The target was a bacterial tetratricopeptide repeat protein, possibly a single domain of it.

Target sequence: MIKTDPENALFHYMLGLEYLKAEHSGKAVEPLRESIRIKPDYSAAYRELGKALEKEEQTSEAIEIYEKGIDVAEEQGDLQTAKEMRVFVKRLHKK

Starting minibinder sequence: SKELIEKLANEAVELVLAKADELGDPSDDEVFPIIGNASRAVVIKNFGSVETPEQKIIFKAVRSVAFDKSIEILEKLEDARAAAQ

Modelled complex:
């Protein structure tokens, strides 16, 4: 299905979510990056990628992803997702 | 109206704080759905549902204000607990 659907960003996003639910955060990173590559305005994918990177102890990269995701979410009118990522960034800066 | 949104958001915050106390210091991922659920409950109580476009706009406004207030209060409570330890 994926190769015949040009909008398969959702599939990669869902795969990343399944890895996160299974507590395999390292394996979630690449699908979530691919989701963003296919659909750069996919606000939720930035939030979940940031979470995966945090769990992998890649704090600097997580902050970068969250900050980009905040800009994307605001541009998309998804203010709630932007607010959530701002909370995450604030918490990471206190570490 | 802005005054109504603030009133409903304050009601939602009370529900959030009560639930957070019941759970015993929930994480951010646990708190975000609680804020959404509390805001929805308050709007349903006052408008009957969250189904029309106008009701959804009210819900999103209430949730936005309740989010900021709830996070600020919970952060202050966490800071106070840390200082007491």
């Amino acid at each position: 299905m994926i190769k015949t659907d040009p909008e398969n960003a959702l599939f990669h996003y869902m795969l990343g979510l399944e890895y996160l639910k299974a507590e395999h955060s390292g394996k979630a990173v690449e699908p979530l990056r691919e989701s963003i590559r296919i659909k750069p305005d996919y606000s939720a994918a930035y939030r979940e990628l940031g979470k995966a990177l945090e769990k992998e102890e890649q704090t600097s990269e997580a902050i970068e992803i969250y900050e980009k995701g905040i800009d994307v979410a605001e541009e998309q009118g998804d203010l709630q997702t932007a607010k959530e990522m701002r909370v995450f960034v604030k918490r990471l800066h206190k570490k | 109206s802005k005054e109504l949104i603030e009133k409903l958001a304050n009601e939602a915050v009370e529900l959030v704080l009560a639930k957070a106390d019941e759970l015993g210091d929930p994480s951010d991922d646990e708190v975000f759905p609680i804020i959404g659920n509390a805001s929805r409950a308050v709007v349903i109580k006052n408008f009957g549902s969250v189904e029309t476009p106008e009701q959804k706009i009210i819900f999103k406004a209430v949730r936005s204000v309740a989010f900021d207030k709830s996070i600020e209060i919970l952060e202050k409570l966490e800071d106070a607990r840390a200082a007491a330890q």

All structures and changes in binding described here came from computation, not from measurement.

## Candidate 1

Replacing Phe67 with Asp in helix 3 of the starting binder, the initial template, was predicted to be strongly deleterious. The ring had rested against target Gln80, Lys83, Glu84 and Val87, and without it no reliable binding pose emerged. A short carboxylate probably could not cover that surface and may have been repelled by Glu84.

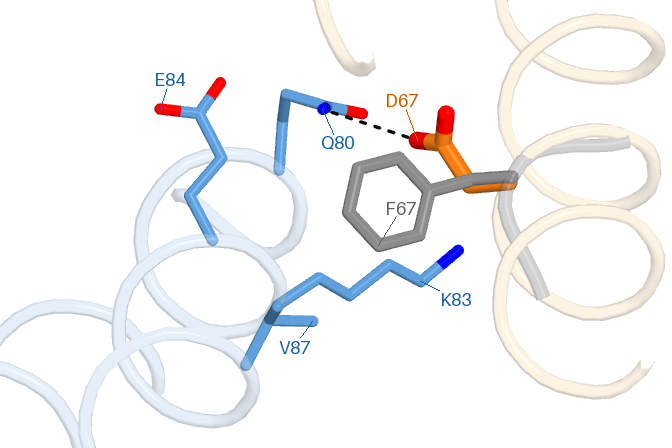
Phe67 to Asp beside target Gln80, Lys83, Glu84 and Val87, with the old side chain gray, the new one orange and target residues blue. Each close-up shows one of several predicted models, with close polar atoms joined by dashes; the text follows the consensus of the predictions, so the two can differ.

## Candidate 2

Glu75 to Gln, in binder helix 3, was predicted to be neutral. A salt bridge to target Lys90 became a hydrogen bond to the same lysine, suggesting that this position did not need a negative charge. The template was unchanged.

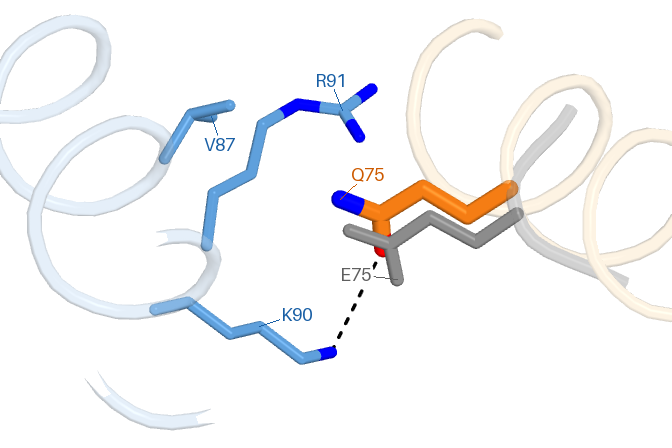
Glu75 to Gln near target Val87, Lys90 and Arg91.

## Candidate 3

With Asp79 changed to His in helix 3, the binder was predicted to bind more weakly. Asp79 had formed a salt bridge with target Lys94, which a mostly uncharged imidazole would be unlikely to match. The modelled pose became uncertain, and Asp79 stayed.

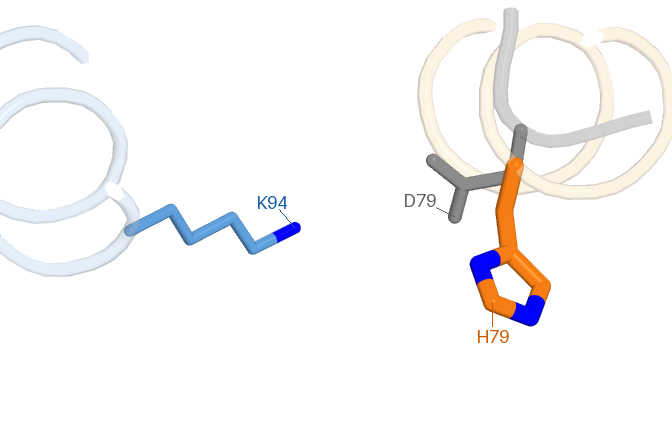
Asp79 to His beside target Lys94.

## Candidate 4

Phe32 to Trp, in binder helix 2, was expected to reduce affinity sharply. Phe32 had lain against target Glu84, Val87 and Phe88, a largely nonpolar patch suited to a phenyl ring. The larger indole may not have fitted, though no dependable pose was available to confirm this. Phe32 was retained.

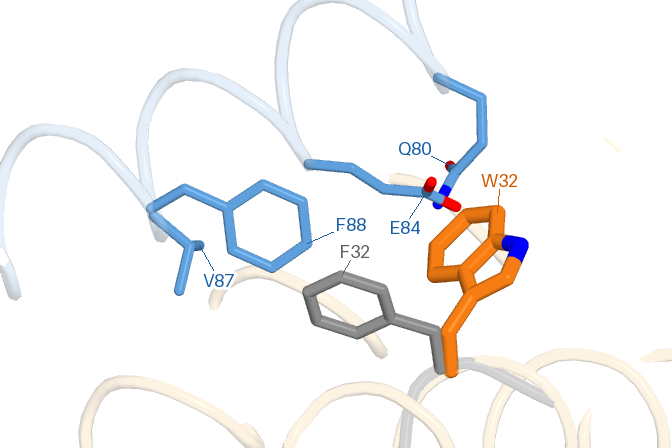
Phe32 to Trp, overlaid on the template's pose, with target Gln80, Glu84, Val87 and Phe88.

## Candidate 5

A candidate carrying Asp29 to Arg in helix 2 was predicted to bind far worse. Asp29 had paired with target Lys51, so the replacement presumably turned attraction into repulsion between positive charges. The complex could not be modelled with confidence, and the template stood.

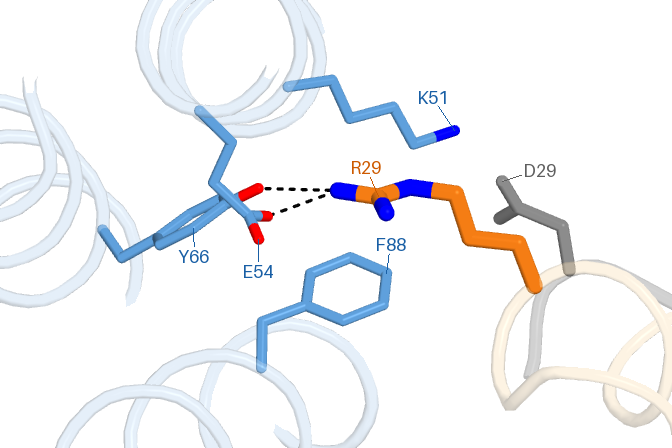
Asp29 to Arg with target Lys51, Glu54, Tyr66 and Phe88.

## Candidate 6

Ser64 to Arg and Phe67 to Met, both in binder helix 3, were together predicted to be highly deleterious. Ser64 had hydrogen-bonded to target Lys83, which Phe67 also touched. Arginine may have repelled that lysine, while flexible methionine lacked the ring's flat face. No trustworthy pose resulted, the effects could not be separated, and neither replacement was kept.

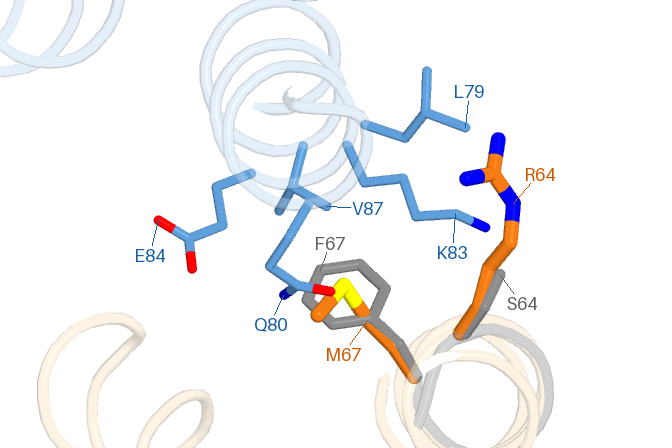
Ser64 to Arg and Phe67 to Met, overlaid on the template's pose, with target Leu79, Gln80, Lys83, Glu84 and Val87.

## Candidate 7

Combining Asp29 to Asn with Phe32 to Tyr in binder helix 2 was expected to reduce affinity greatly. The first removed the charge that had paired with target Lys51, and the second added a hydroxyl to the ring beside target Val87 and Phe88. Either could explain why the pose became unreliable. Both were discarded.

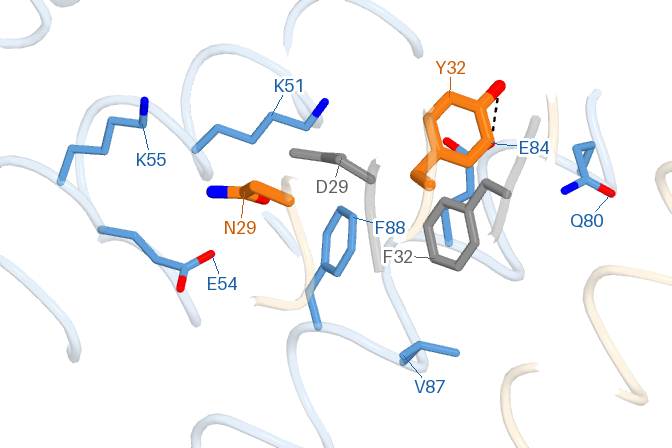
Asp29 to Asn and Phe32 to Tyr with target Lys51, Glu54, Lys55, Gln80, Glu84, Val87 and Phe88.

## Candidate 8

After Ser64 to Asp and Asp68 to Arg in helix 3, the binder was predicted to bind much more weakly. Both original residues had engaged target Lys83, Ser64 by a hydrogen bond and Asp68 by a salt bridge. The new acid apparently could not make up for a positive charge at position 68, though that reading lacked a credible pose. The template remained as before.

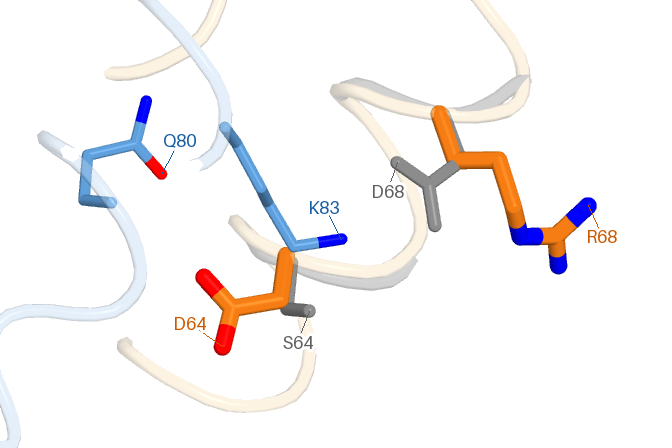
Ser64 to Asp and Asp68 to Arg, overlaid on the template's pose, with target Gln80 and Lys83.

## Candidate 9

Ala20 to Val, in binder helix 1, was expected to leave affinity essentially unchanged. Neither residue made lasting contact with the target, and the extra bulk seemed to be tolerated away from the interface. It was not carried forward.

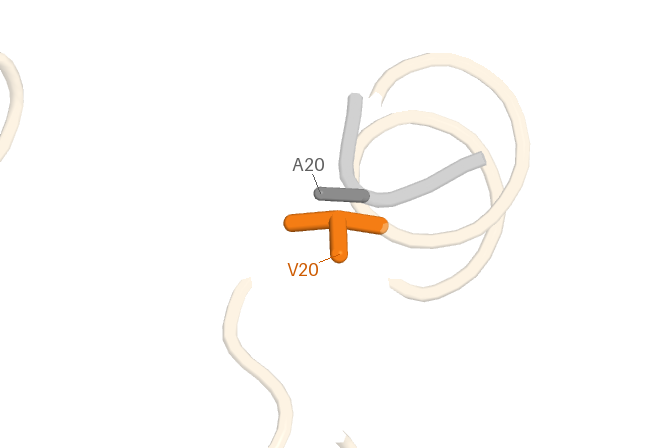
Ala20 to Val, with no target residue near enough to draw.

## Candidate 10

The pair Asp68 to Glu and Glu75 to Leu, in binder helix 3, was predicted to bind far worse. The original acids had formed salt bridges with target Lys83 and Lys90, respectively. Since position 75 had already tolerated losing its charge, the longer side chain at 68 or leucine's branched shape might have been responsible. With no reliable pose, the cause stayed open, and both replacements were dropped.

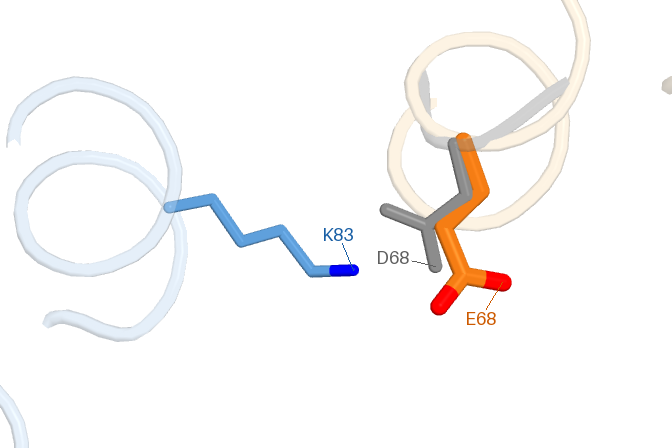
Asp68 to Glu, overlaid on the template's pose, beside target Lys83.

## Candidate 11

Leu77 to Gln, in binder helix 3, was predicted to be beneficial. Neither side chain touched the target consistently, so the contacts did not explain the gain. A polar, helix-compatible residue may simply have suited the binder's own structure. This candidate became the template.

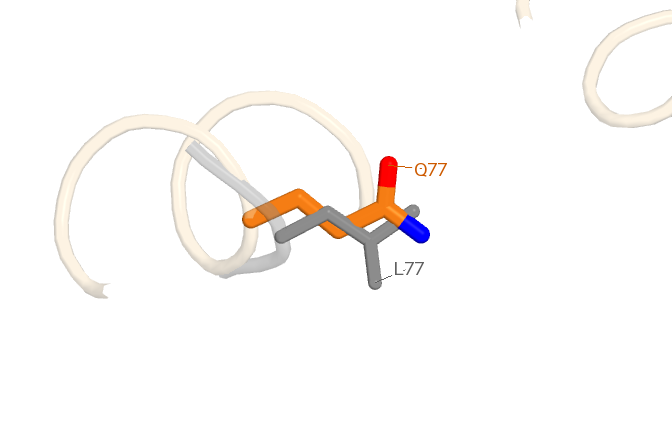
Leu77 to Gln, with no target residue within drawing range.

## Candidate 12

Leu8 to His in binder helix 1, together with Ile71 to Met in helix 3, was expected to enhance affinity. Position 8 had no persistent target contact before or after. Met71 leaned on target Val87 as isoleucine had, perhaps fitting more easily because it is unbranched. Binder Ser64 lost its hydrogen bond to target Lys83, so that bond appeared dispensable. Neither replacement could be credited alone, and both entered the template.

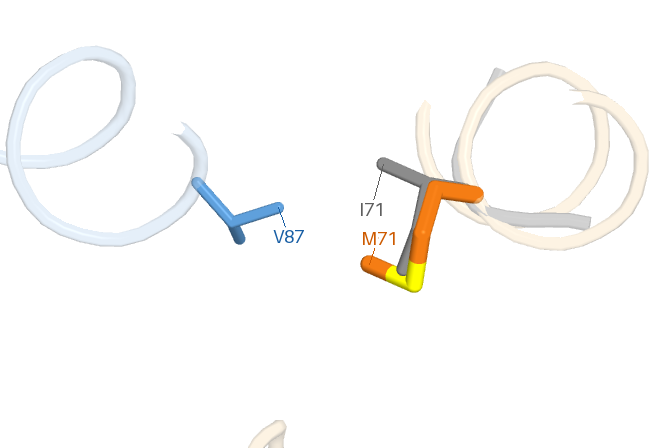
Ile71 to Met against target Val87.

## Candidate 13

Phe67 to Leu with Met71 to Glu, both in binder helix 3, was predicted to be severely deleterious. Both original side chains had covered target Val87. The pair shrank one and made the other charged, plausibly weakening the nonpolar centre of the interface. The model gave no convincing pose, and the template was kept.

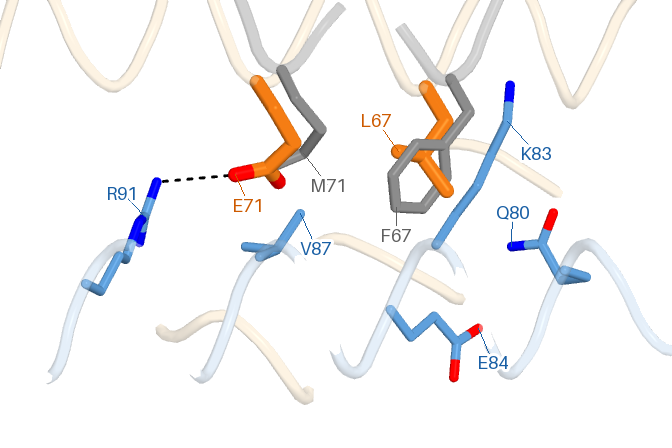
Phe67 to Leu and Met71 to Glu with target Gln80, Lys83, Glu84, Val87 and Arg91.

## Candidate 14

A binder with Ile44 to Val in helix 2 and Glu75 to Met in helix 3 was predicted to bind more tightly. Position 44 made no sustained target contact in either form. Position 75 exchanged its salt bridge to target Lys90 for packing against Lys90 and Arg91. Those residues have long hydrocarbon stems that could suit methionine, although an indirect contribution from Val44 could not be excluded. This candidate became the template.

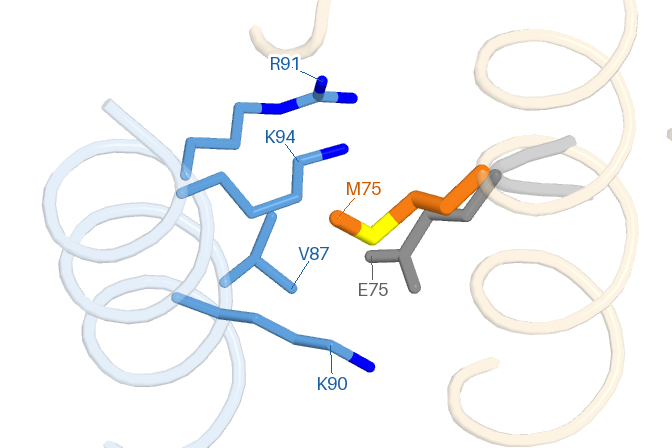
Glu75 to Met with target Val87, Lys90, Arg91 and Lys94.

## Candidate 15

Phe67 to Gln, in binder helix 3, was expected to reduce affinity markedly. The ring's contacts with target Gln80, Lys83, Glu84 and Val87 gave way to an uncertain pose. Because a neutral amide fared poorly as aspartate had, the missing aromatic surface seemed a likelier common cause than charge. Phe67 stayed.

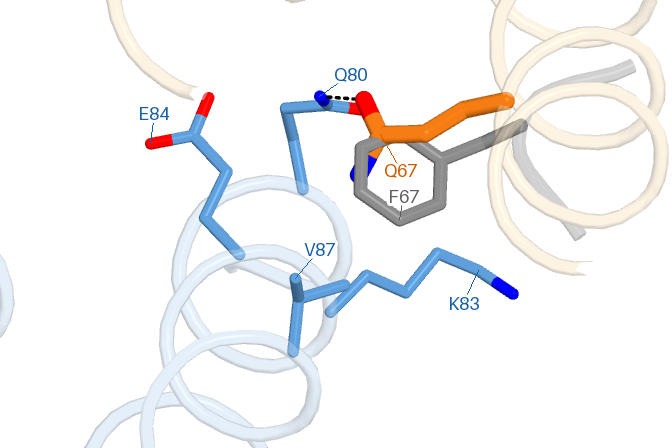
Phe67 to Gln with target Gln80, Lys83, Glu84 and Val87.

## Candidate 16

Gly36 to Asp in binder helix 2 and Arg81 to Glu in helix 3 were jointly predicted to be neutral. Neither position engaged the target steadily, before or after. Making the binder more negative without forming new pairs seemed to offer little, despite the target's basic site. The template did not change.

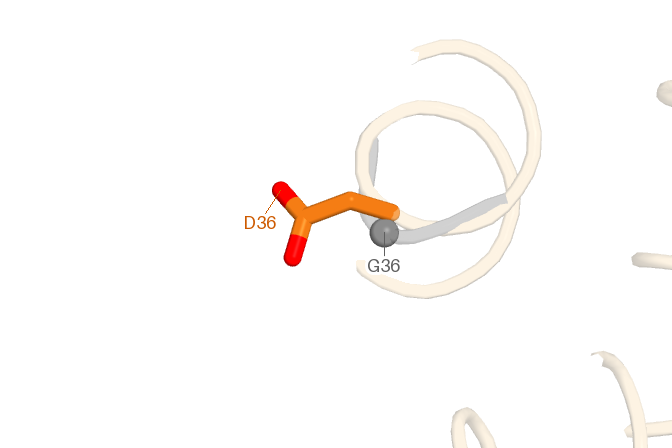
Gly36 to Asp, with no target residue close enough to show.

## Candidate 17

With Phe32 to Tyr in helix 2 and Glu78 to Met in helix 3, the binder was predicted to bind much worse. The pair altered the ring lying on target Glu84, Val87 and Phe88 and removed the acid paired with target Arg91. No dependable pose remained. Burying a hydroxyl or losing the salt bridge could each have been costly, and neither replacement was adopted.

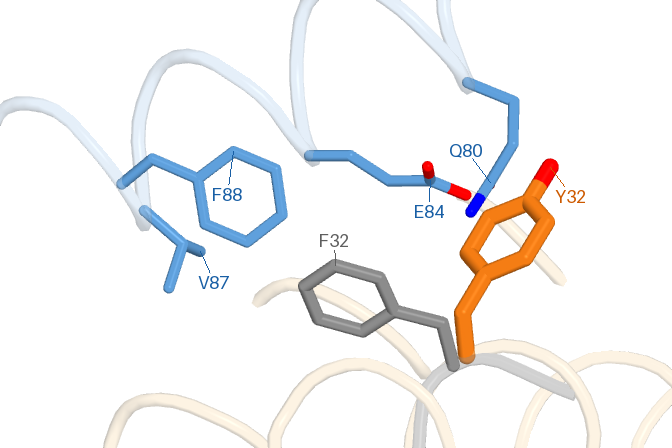
Phe32 to Tyr, overlaid on the template's pose, with target Gln80, Glu84, Val87 and Phe88.

## Candidate 18

Phe32 to Tyr in binder helix 2 plus Phe67 to Ile in helix 3 was expected to reduce affinity drastically. Both rings had shared target Glu84 and Val87, and changing them left the pose unresolved. Every candidate containing Tyr32 had fared poorly, but always alongside another interface replacement, so its own effect remained unknown. Both phenylalanines were retained.

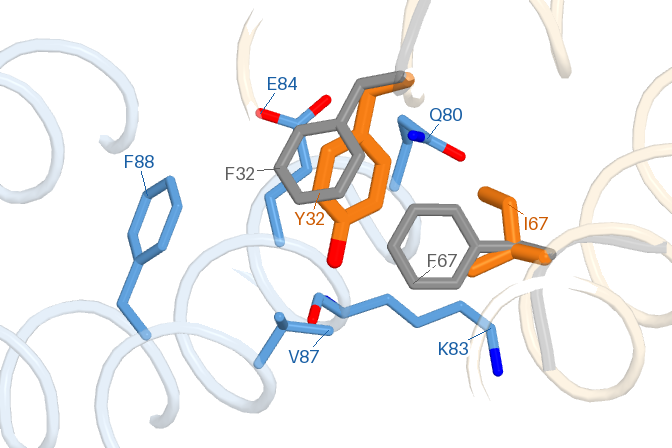
Phe32 to Tyr and Phe67 to Ile, overlaid on the template's pose, with target Gln80, Lys83, Glu84, Val87 and Phe88.

## Candidate 19

Arg63 to Ser and Met75 to Leu, in binder helix 3, were together predicted to be deleterious. Arg63 had packed against target Gln80, which the short serine no longer reliably reached. Leu75 still lay against target Lys90 and Arg91. The lost Gln80 contact was the more visible explanation, though leucine might also have fitted less well. The template was kept.

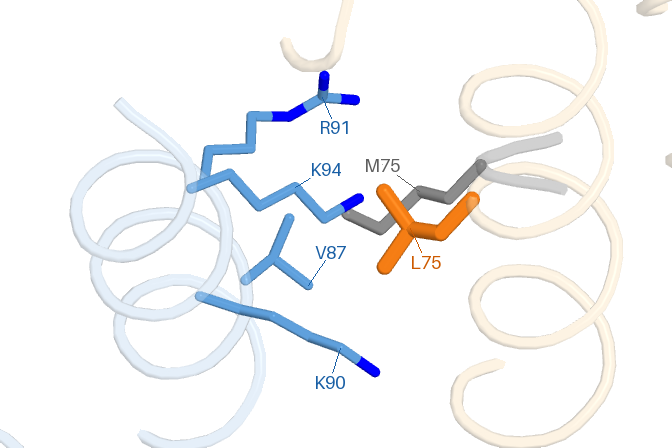
Met75 to Leu with target Val87, Lys90, Arg91 and Lys94.

## The resulting design

Candidate 14 was the best overall. It carried Leu8 to His, Ile44 to Val, Ile71 to Met, Glu75 to Met and Leu77 to Gln, had a confidently modelled interface, and was predicted to bind far better than the starting design.

Final sequence: SKELIEKHANEAVELVLAKADELGDPSDDEVFPIIGNASRAVVVKNFGSVETPEQKIIFKAVRSVAFDKSMEILMKQEDARAAAQ

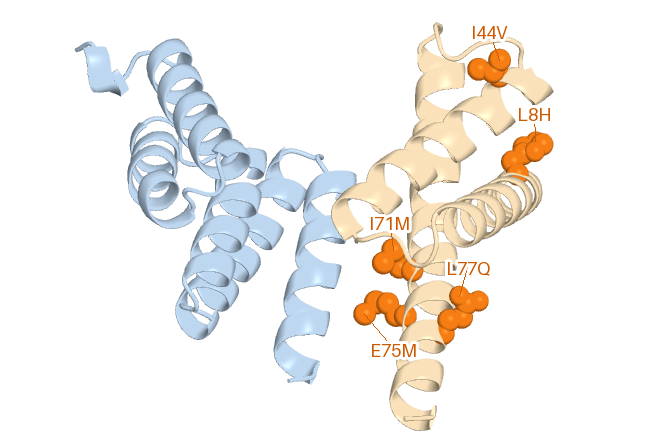
The whole final complex, with the target pale blue, the binder pale orange and side chains that differ from the start as orange spheres.

## What the predictions favored

The predictions favored a nonpolar centre on the target's helical surface around Val87. Binder Phe32 covered target Glu84, Val87 and Phe88, while binder Phe67 covered Gln80, Lys83, Glu84 and Val87. Phenylalanine was preferred at both positions over every alternative tried. Methionine suited binder position 71, against target Val87, and position 75, along target Lys90 and Arg91, though each arrived with a second replacement.

Around this centre, the models favored acids facing the target's basic residues: binder Asp29 with Lys51, Asp68 with Lys83, Asp79 with Lys94, and both Asp28 and Glu78 with Arg91. Single replacements supported this for Asp29 and Asp79. Asp68 and Glu78 were changed only in pairs, and Asp28, which also packed against target Phe88 and Arg91, was never varied. The long side chain of binder Arg63 on target Gln80 also appeared worth keeping.

The changes to avoid, by these predictions, were enlarging Phe32, removing the ring of Phe67, and putting positive charge opposite the target's lysines. The binder's polar bonds from Ser64 and Glu75 appeared expendable, and added negative charge away from the interface brought no predicted gain.